# Editing a minibinder against an Alicyclobacillus universal stress protein

The starting design is a 70-residue minibinder that rests two helices against a universal stress protein from Alicyclobacillus. Every structure and binding outcome here comes from computation rather than experiment.

Target: MNTVILAVDGSKPSEKAAASAADLLKHYPEARLIVVYAVHPAAFAGGGPVPPSVFEILDQEAQKLWERTRKVLDGLEERATFRTLTGHPVQVICSLAEQEHADLIVMGSHGRSAIDRVILGSVSHGVLNRAARPVLVVR

Starting design: MERRERFLERIERLFEIMREVVKFYYEQWLEDRERIGLEAATERFIRNLRNSLRVFLRKLRREIEDYLAQ

Co-folded model of the target and the binder:
């Protein structure tokens, strides 16, 4: 196991996914981690141009997200690279995995409570359907 | 960090983004009045705003549903 991709979005499931990825790195000393935050600014623009200030807001969010993720990695952050990728989340995550020859994609679910049978969000569902690499979905 | 505080942060971010989108479309409206006339500029402004509001409300609903499901 050499390359692991961790997709994060600031949700509780993605924090649990980060903890699982950290645990994997402890067991695979040669593995590197690519932490990816996929942003889709065009979604806010309703088909129009995206104001530059929206990119600034999302960049600030990305920095806060990386800071929280670094704490979860707890000393393993030197083995991690943080990437912000713009585009459709499913597409950019799956493309990155092929580009980097990832051995595993780790991501959180967007599930509801235990009563709700739907435990996958649209991104995790899409990644499971499109990825040619193993996917670990963490609840 | 508590679930409630994190939820509030996510909501505040959505409103911050929407505010910037509205400001941007207003600035475009000011320019468009000179290029294409007041009526056409206003129609574009309202159309862009309506489309962005629809997305904003969808995202807001999802944040509320996610919070209630935790």
């Amino acid at each position: 196991m050499n390359t692991v991709i961790l997709a994060v979005d600031g949700s509780k499931p993605s924090e649990k996914a980060a903890a699982s990825a950290a645990d994997l790195l402890k067991h695979y000393p040669e593995a590197r981690l690519i932490v990816v935050y996929a942003v889709h600014p065009a979604a806010f623009a309703g088909g129009g141009p995206v104001p530059p200030s929206v990119f600034e807001i999302l960049d600030q969010e990305a920095q806060k997200l990386w800071e929280r993720t670094r704490k979860v990695l707890d000393g393993l952050e030197e083995r991690a690279t943080f990437r912000t990728l713009t585009g459709h989340p499913v597409q950019v995550i799956c493309s990155l995995a092929e580009q980097e020859h990832a051995d595993l994609i780790v991501m959180g679910s967007h599930g509801r409570s235990a009563i709700d049978r739907v435990i996958l969000g649209s991104v995790s569902h899409g990644v499971l359907n499109r990825a040619a690499r193993p996917v670990l979905v963490v609840r | 960090m508590e679930r409630r505080e994190r939820f509030l942060e996510r909501i505040e971010r959505l409103f911050e983004i929407m505010r910037e989108v509205v400001k941007f479309y207003y600035e475009q409206w000011l320019e468009d009045r000179e290029r294409i006339g007041l009526e056409a500029a206003t129609e574009r402004f309202i159309r862009n705003l309506r489309n962005s509001l629809r997305v904003f409300l969808r995202k807001l609903r999802r944040e509320i549903e996610d919070y209630l499901a935790q």

On binder helix 1, I17 packs against target F44, V54 and I57, while F24 meets target loop residues P49 and P51. Binder R6 and R13 form salt bridges with target E15 and E61, respectively. On helix 2, V55 lies against target A43, and K59 against target F44.

Each variant is compared with the template, the best design so far. Residues belong to the binder unless marked as the target's.

## Variant 1

Q: Would R6E/R10M be a step backward for this binder?

A: Yes, predicted binding worsens, and the template stays. R6 pairs with target E15, while R10 grazes the loop around target G10. The variant cannot be placed reliably; losing the salt bridge may hurt, but either edit could be responsible.

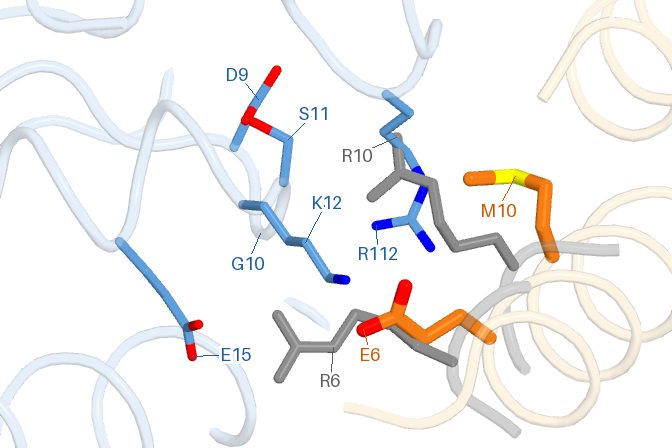
R6E/R10M near target G10, K12, E15 and R112, with old side chains gray, new ones orange and target residues blue. Here and below, any dashes link polar atoms that lie close in one sampled model; some don't hold up in repeat predictions, and the text doesn't count them.

## Variant 2

Q: Judge Q28N/N51G/K59H: does binding drop?

A: No, it is predicted to climb, and this becomes the template. H59 keeps lysine's packing against target F44 and adds a hydrogen bond to the backbone of target A43. N28 and G51 only brush the target. Y25 gains packing and a backbone hydrogen bond at target P49, while S52 loses its bond to target F44. No edit can be credited alone.

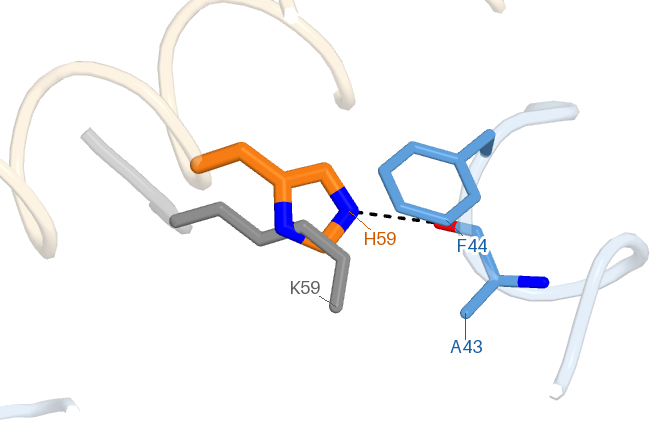
K59H beside target A43 and F44.

## Variant 3

Q: Is binding gained or reduced with E16R?

A: Neither; modelled binding is about the same, so the template stays. On helix 1, E16 lies against target I57, which arginine only skims. That contact seems to tolerate loosening.

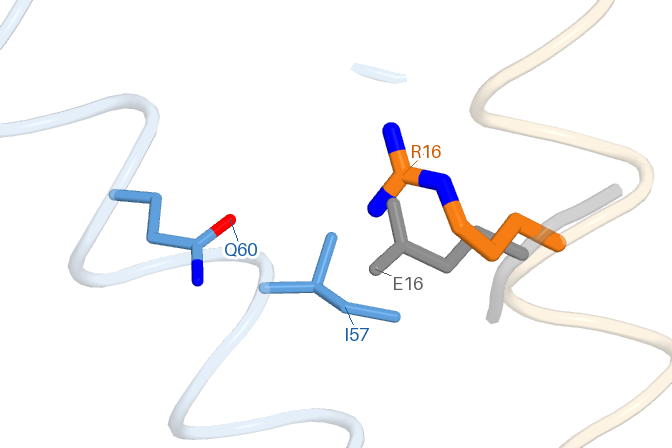
E16R beside target I57 and Q60.

## Variant 4

Q: Could Y25W weaken the interaction?

A: Yes, predicted binding falls sharply, and the edit is dropped. Y25 fits against target G48 and P49, hydrogen-bonding to the latter's backbone. Tryptophan is bulkier and lacks the hydroxyl, which probably spoils that fit, though its position is uncertain.

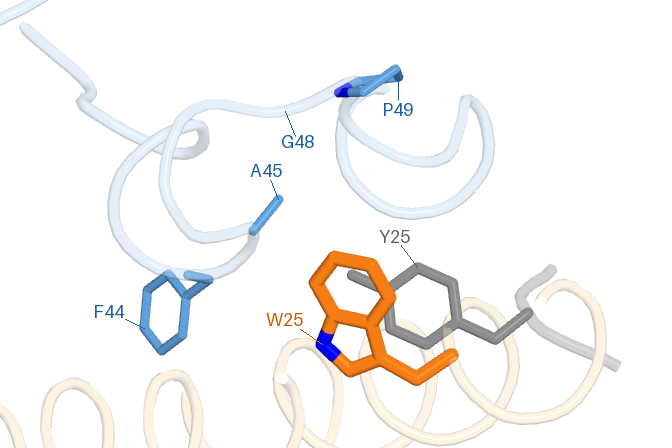
Y25W near target F44, A45, G48 and P49.

## Variant 5

Q: Would F24H/H59K/R62G be a step backward?

A: Yes, computed binding worsens, and the template stands. F24 covers target P49, V50 and P51, H59 bonds to target A43, and R62 grazes target S113. No dependable structure emerges, but a more polar ring at 24 and the loss of histidine at 59 are both plausible costs.

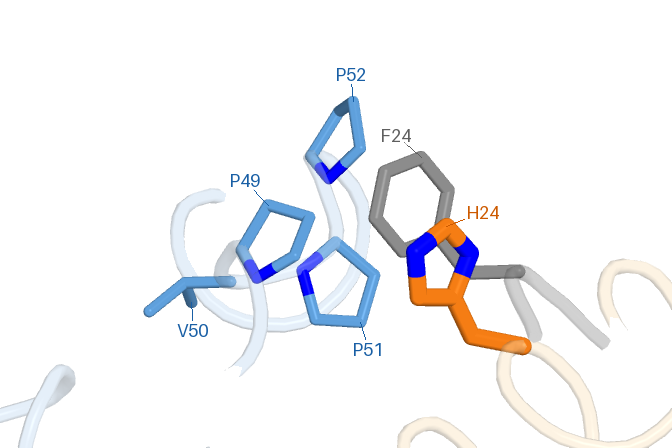
F24H beside target P49 through P52.

## Variant 6

Q: Judge R10Q: does binding drop?

A: No, predicted binding holds steady, and R10 stays. Arginine bonds to the backbone of target G10 but sits near positively charged target R112. Glutamine instead hydrogen-bonds to target E61 and R112, apparently an even trade.

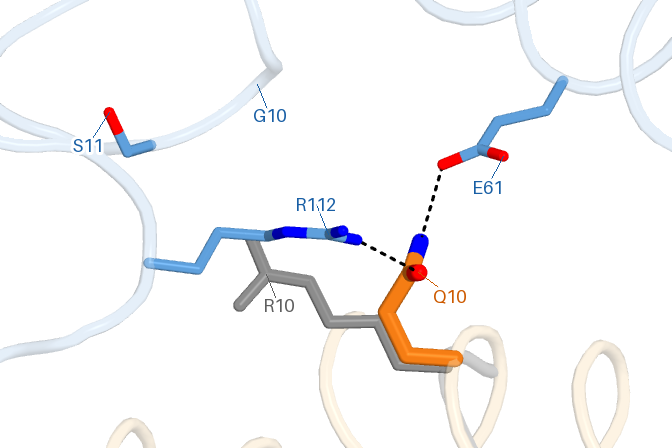
R10Q among target G10, S11, E61 and R112.

## Variant 7

Q: Is binding gained or reduced with R54F/H59Y?

A: Reduced, by prediction, so neither edit is kept. R54 only skims target G46, whereas H59 engages target A43 and F44. Tyrosine may be too long to reproduce histidine's hydrogen bond, but paired edits and an uncertain placement leave the cause open.

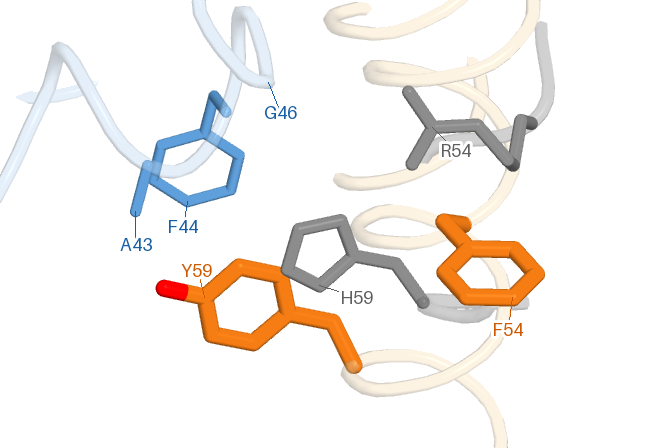
R54F/H59Y near target A43, F44 and G46.

## Variant 8

Q: Could R54K/V55F/E65R weaken the interaction?

A: Yes, it is expected to weaken, and the template stays. On helix 2, F55 still meets target F44, but K54 and R65 find no lasting partner, giving up E65's packing against target I115. Helix 1 also loses contacts, suggesting that the binder shifts.

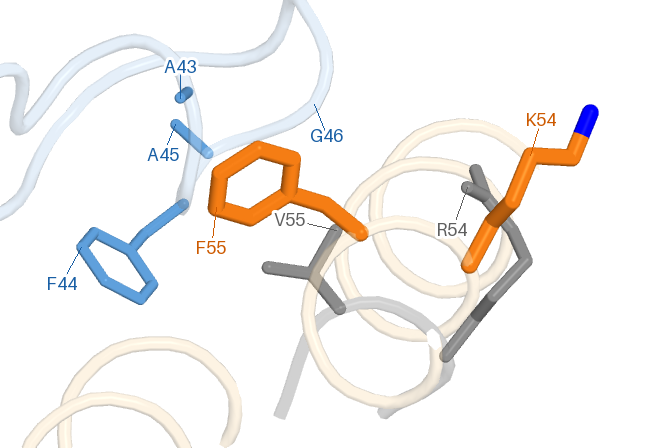
R54K/V55F beside target A43 through G46.

## Variant 9

Q: Would L14M/E65W be a step backward?

A: Yes, modelled binding worsens, and both edits are discarded. L14 rests against target F44, and E65 against target I115. Flexible methionine or bulky tryptophan could disturb these contacts, but there is no trustworthy structure to check.

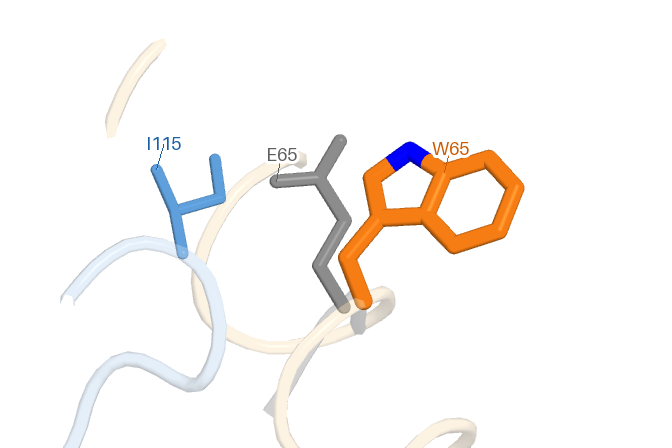
E65W near target I115, with the variant laid onto the template's pose.

## Variant 10

Q: Judge F24W/G51K: does binding drop?

A: Yes, predicted binding drops, leaving the template unchanged. F24 lies along target P49 through P51, and G51 skims target G46. Both edits add bulk beside this loop, so crowding is possible, although the variant's placement is unresolved.

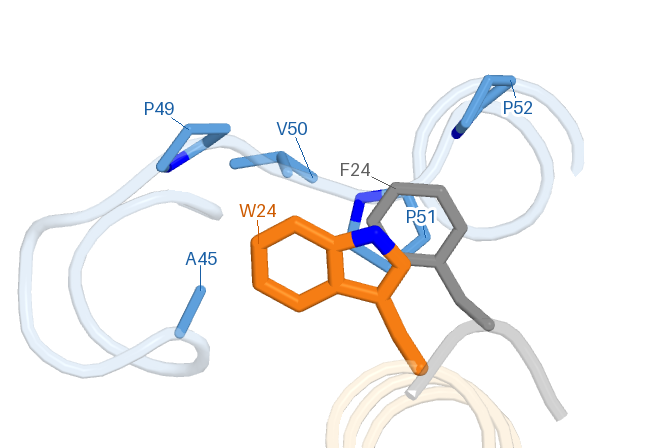
F24W near target A45 and P49 through P52.

## Variant 11

Q: Is binding gained or reduced with I17W/F24W/D66T?

A: Greatly reduced in the prediction, so none is kept. I17 nestles among target F44, V54 and I57, F24 covers the target's proline-rich loop, and D66 meets target R112. The tryptophans may overfill their sites, but no reliable arrangement confirms this.

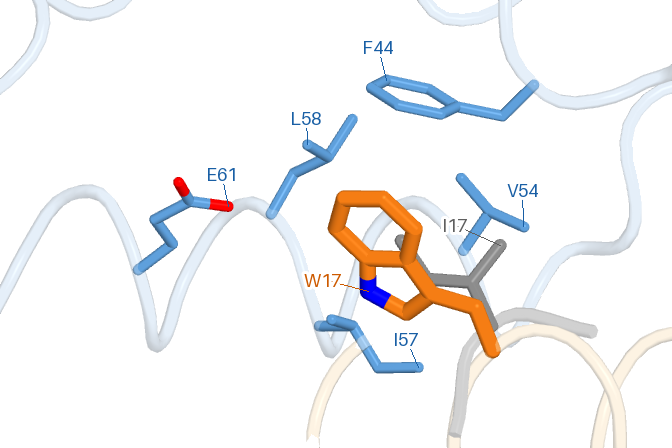
I17W among target F44, V54, I57 and L58.

## Variant 12

Q: Could V21L weaken the interaction?

A: Unlikely; predicted binding strengthens greatly, and this becomes the template. On helix 1, valine touches target P51, whereas leucine reaches V54 on the target helix. Its extra carbon probably fills the hydrophobic interface better, outweighing a lost salt bridge between E9 and target K64.

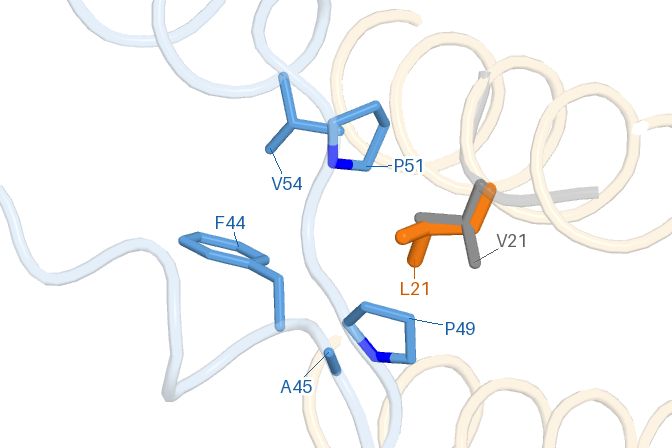
V21L near target F44, A45, P51 and V54.

## Variant 13

Q: Would I17Y/G51N/H59V be a step backward?

A: Yes, computed binding worsens, and the template holds. Y17 keeps isoleucine's partners and adds target L58, while N51 presses against target G46. However, V59 exchanges target A43 and F44 for A114 and I115, and L21 loses target V54. The new packing apparently cannot replace what is lost.

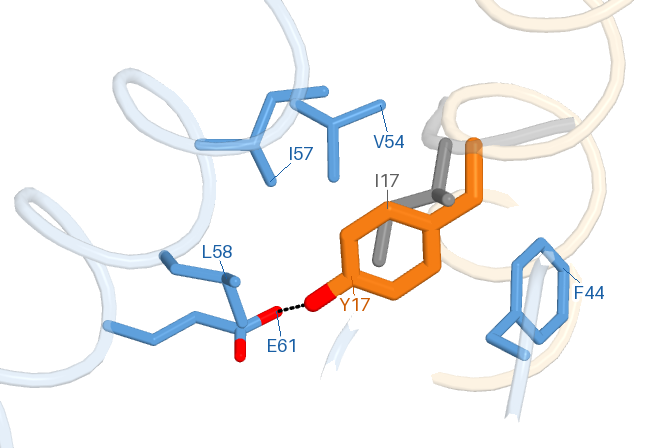
I17Y among target F44, V54, I57 and L58.

## Variant 14

Q: Judge R10D/S52G: does binding drop?

A: No, modelled binding climbs, and both edits enter the template. D10 turns a like-charge encounter with target R112 into a salt bridge, though it sits near negative target E61. Position 52 grazes target G46 either way. Charge pairing is the likelier explanation, consistent with neutral glutamine's lack of effect, but S52G may contribute.

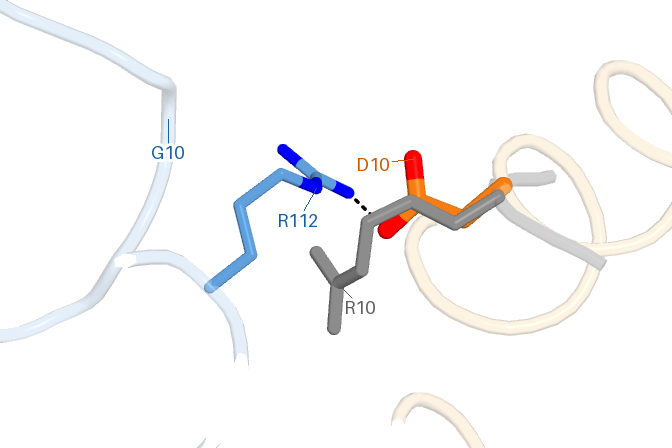
R10D beside target G10 and R112.

## Variant 15

Q: Is binding gained or reduced with E31R/R62G/D66Q?

A: Gained, by prediction, and this becomes the template. Position 31 has no stable target partner before or after. G62 now skims the loop around target R112, and Q66 shifts its light contacts toward target S11 and K12. These faint contacts do not explain the gain.

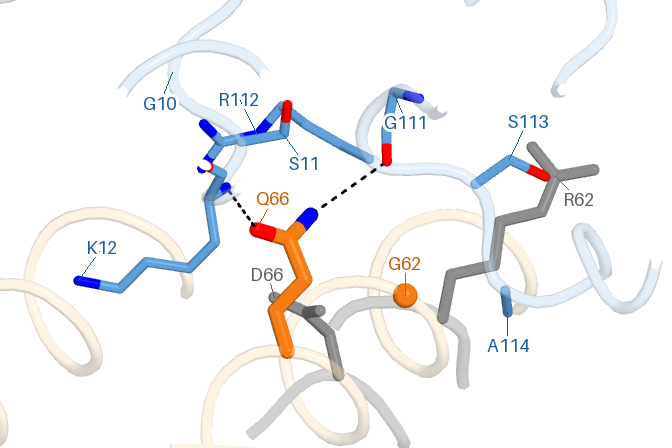
R62G/D66Q near target S11, K12 and R112 through A114.

## Variant 16

Q: Could E16R weaken the interaction on this template?

A: Unlikely; it is predicted to strengthen it, and the edit is kept. Both side chains lie against target I57, so contacts offer no clear reason. The same edit is neutral in variant 3, suggesting that its value depends on the surrounding sequence.

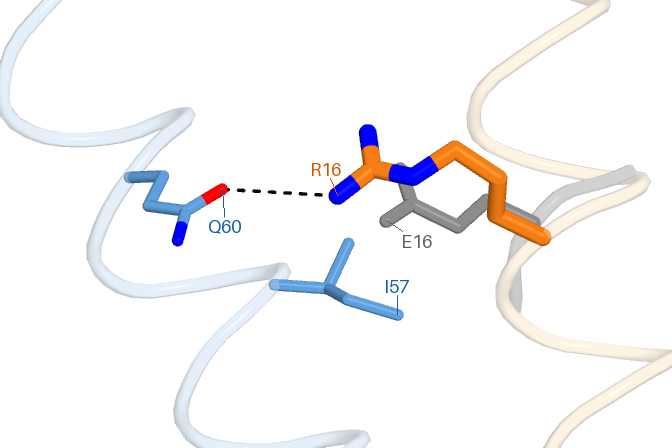
E16R beside target I57 and Q60.

## What this target wants

Variant 16 is the best design overall, with far better predicted binding than the start. It carries R10D/E16R/V21L/Q28N/E31R/N51G/S52G/K59H/R62G/D66Q.

Final design: MERRERFLEDIERLFRIMRELVKFYYENWLRDRERIGLEAATERFIRNLRGGLRVFLRHLRGEIEQYLAQ

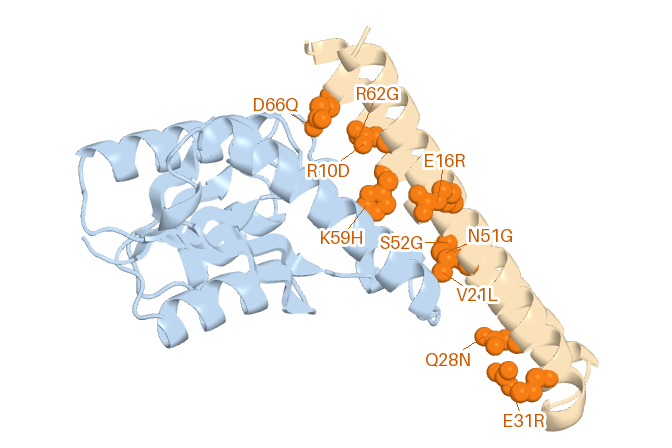
The final complex, with the target pale blue, the binder pale orange and side chains that differ from the start as orange spheres.

The predictions favor medium-sized aliphatic side chains, L14, I17 and L21, against the target patch formed by F44, V54 and I57. Leucine at 21 has the clearest individual support. Along the target loop around P49, they favor F24 for packing and Y25 for packing plus a backbone hydrogen bond. On helix 2, V55 and H59 meet target F44, with histidine also bonding to the backbone of target A43.

Around this core, the favored design pairs charges: D10 and E63 with target R112, R6 with target E15, and R13 with target E61. Arginine at 16 helps in this setting.

The predictions argue most directly against tryptophan at 25. Large aromatics at 17 or 55 and replacements for F24 or H59 also look unfavorable, though each appears only alongside other edits.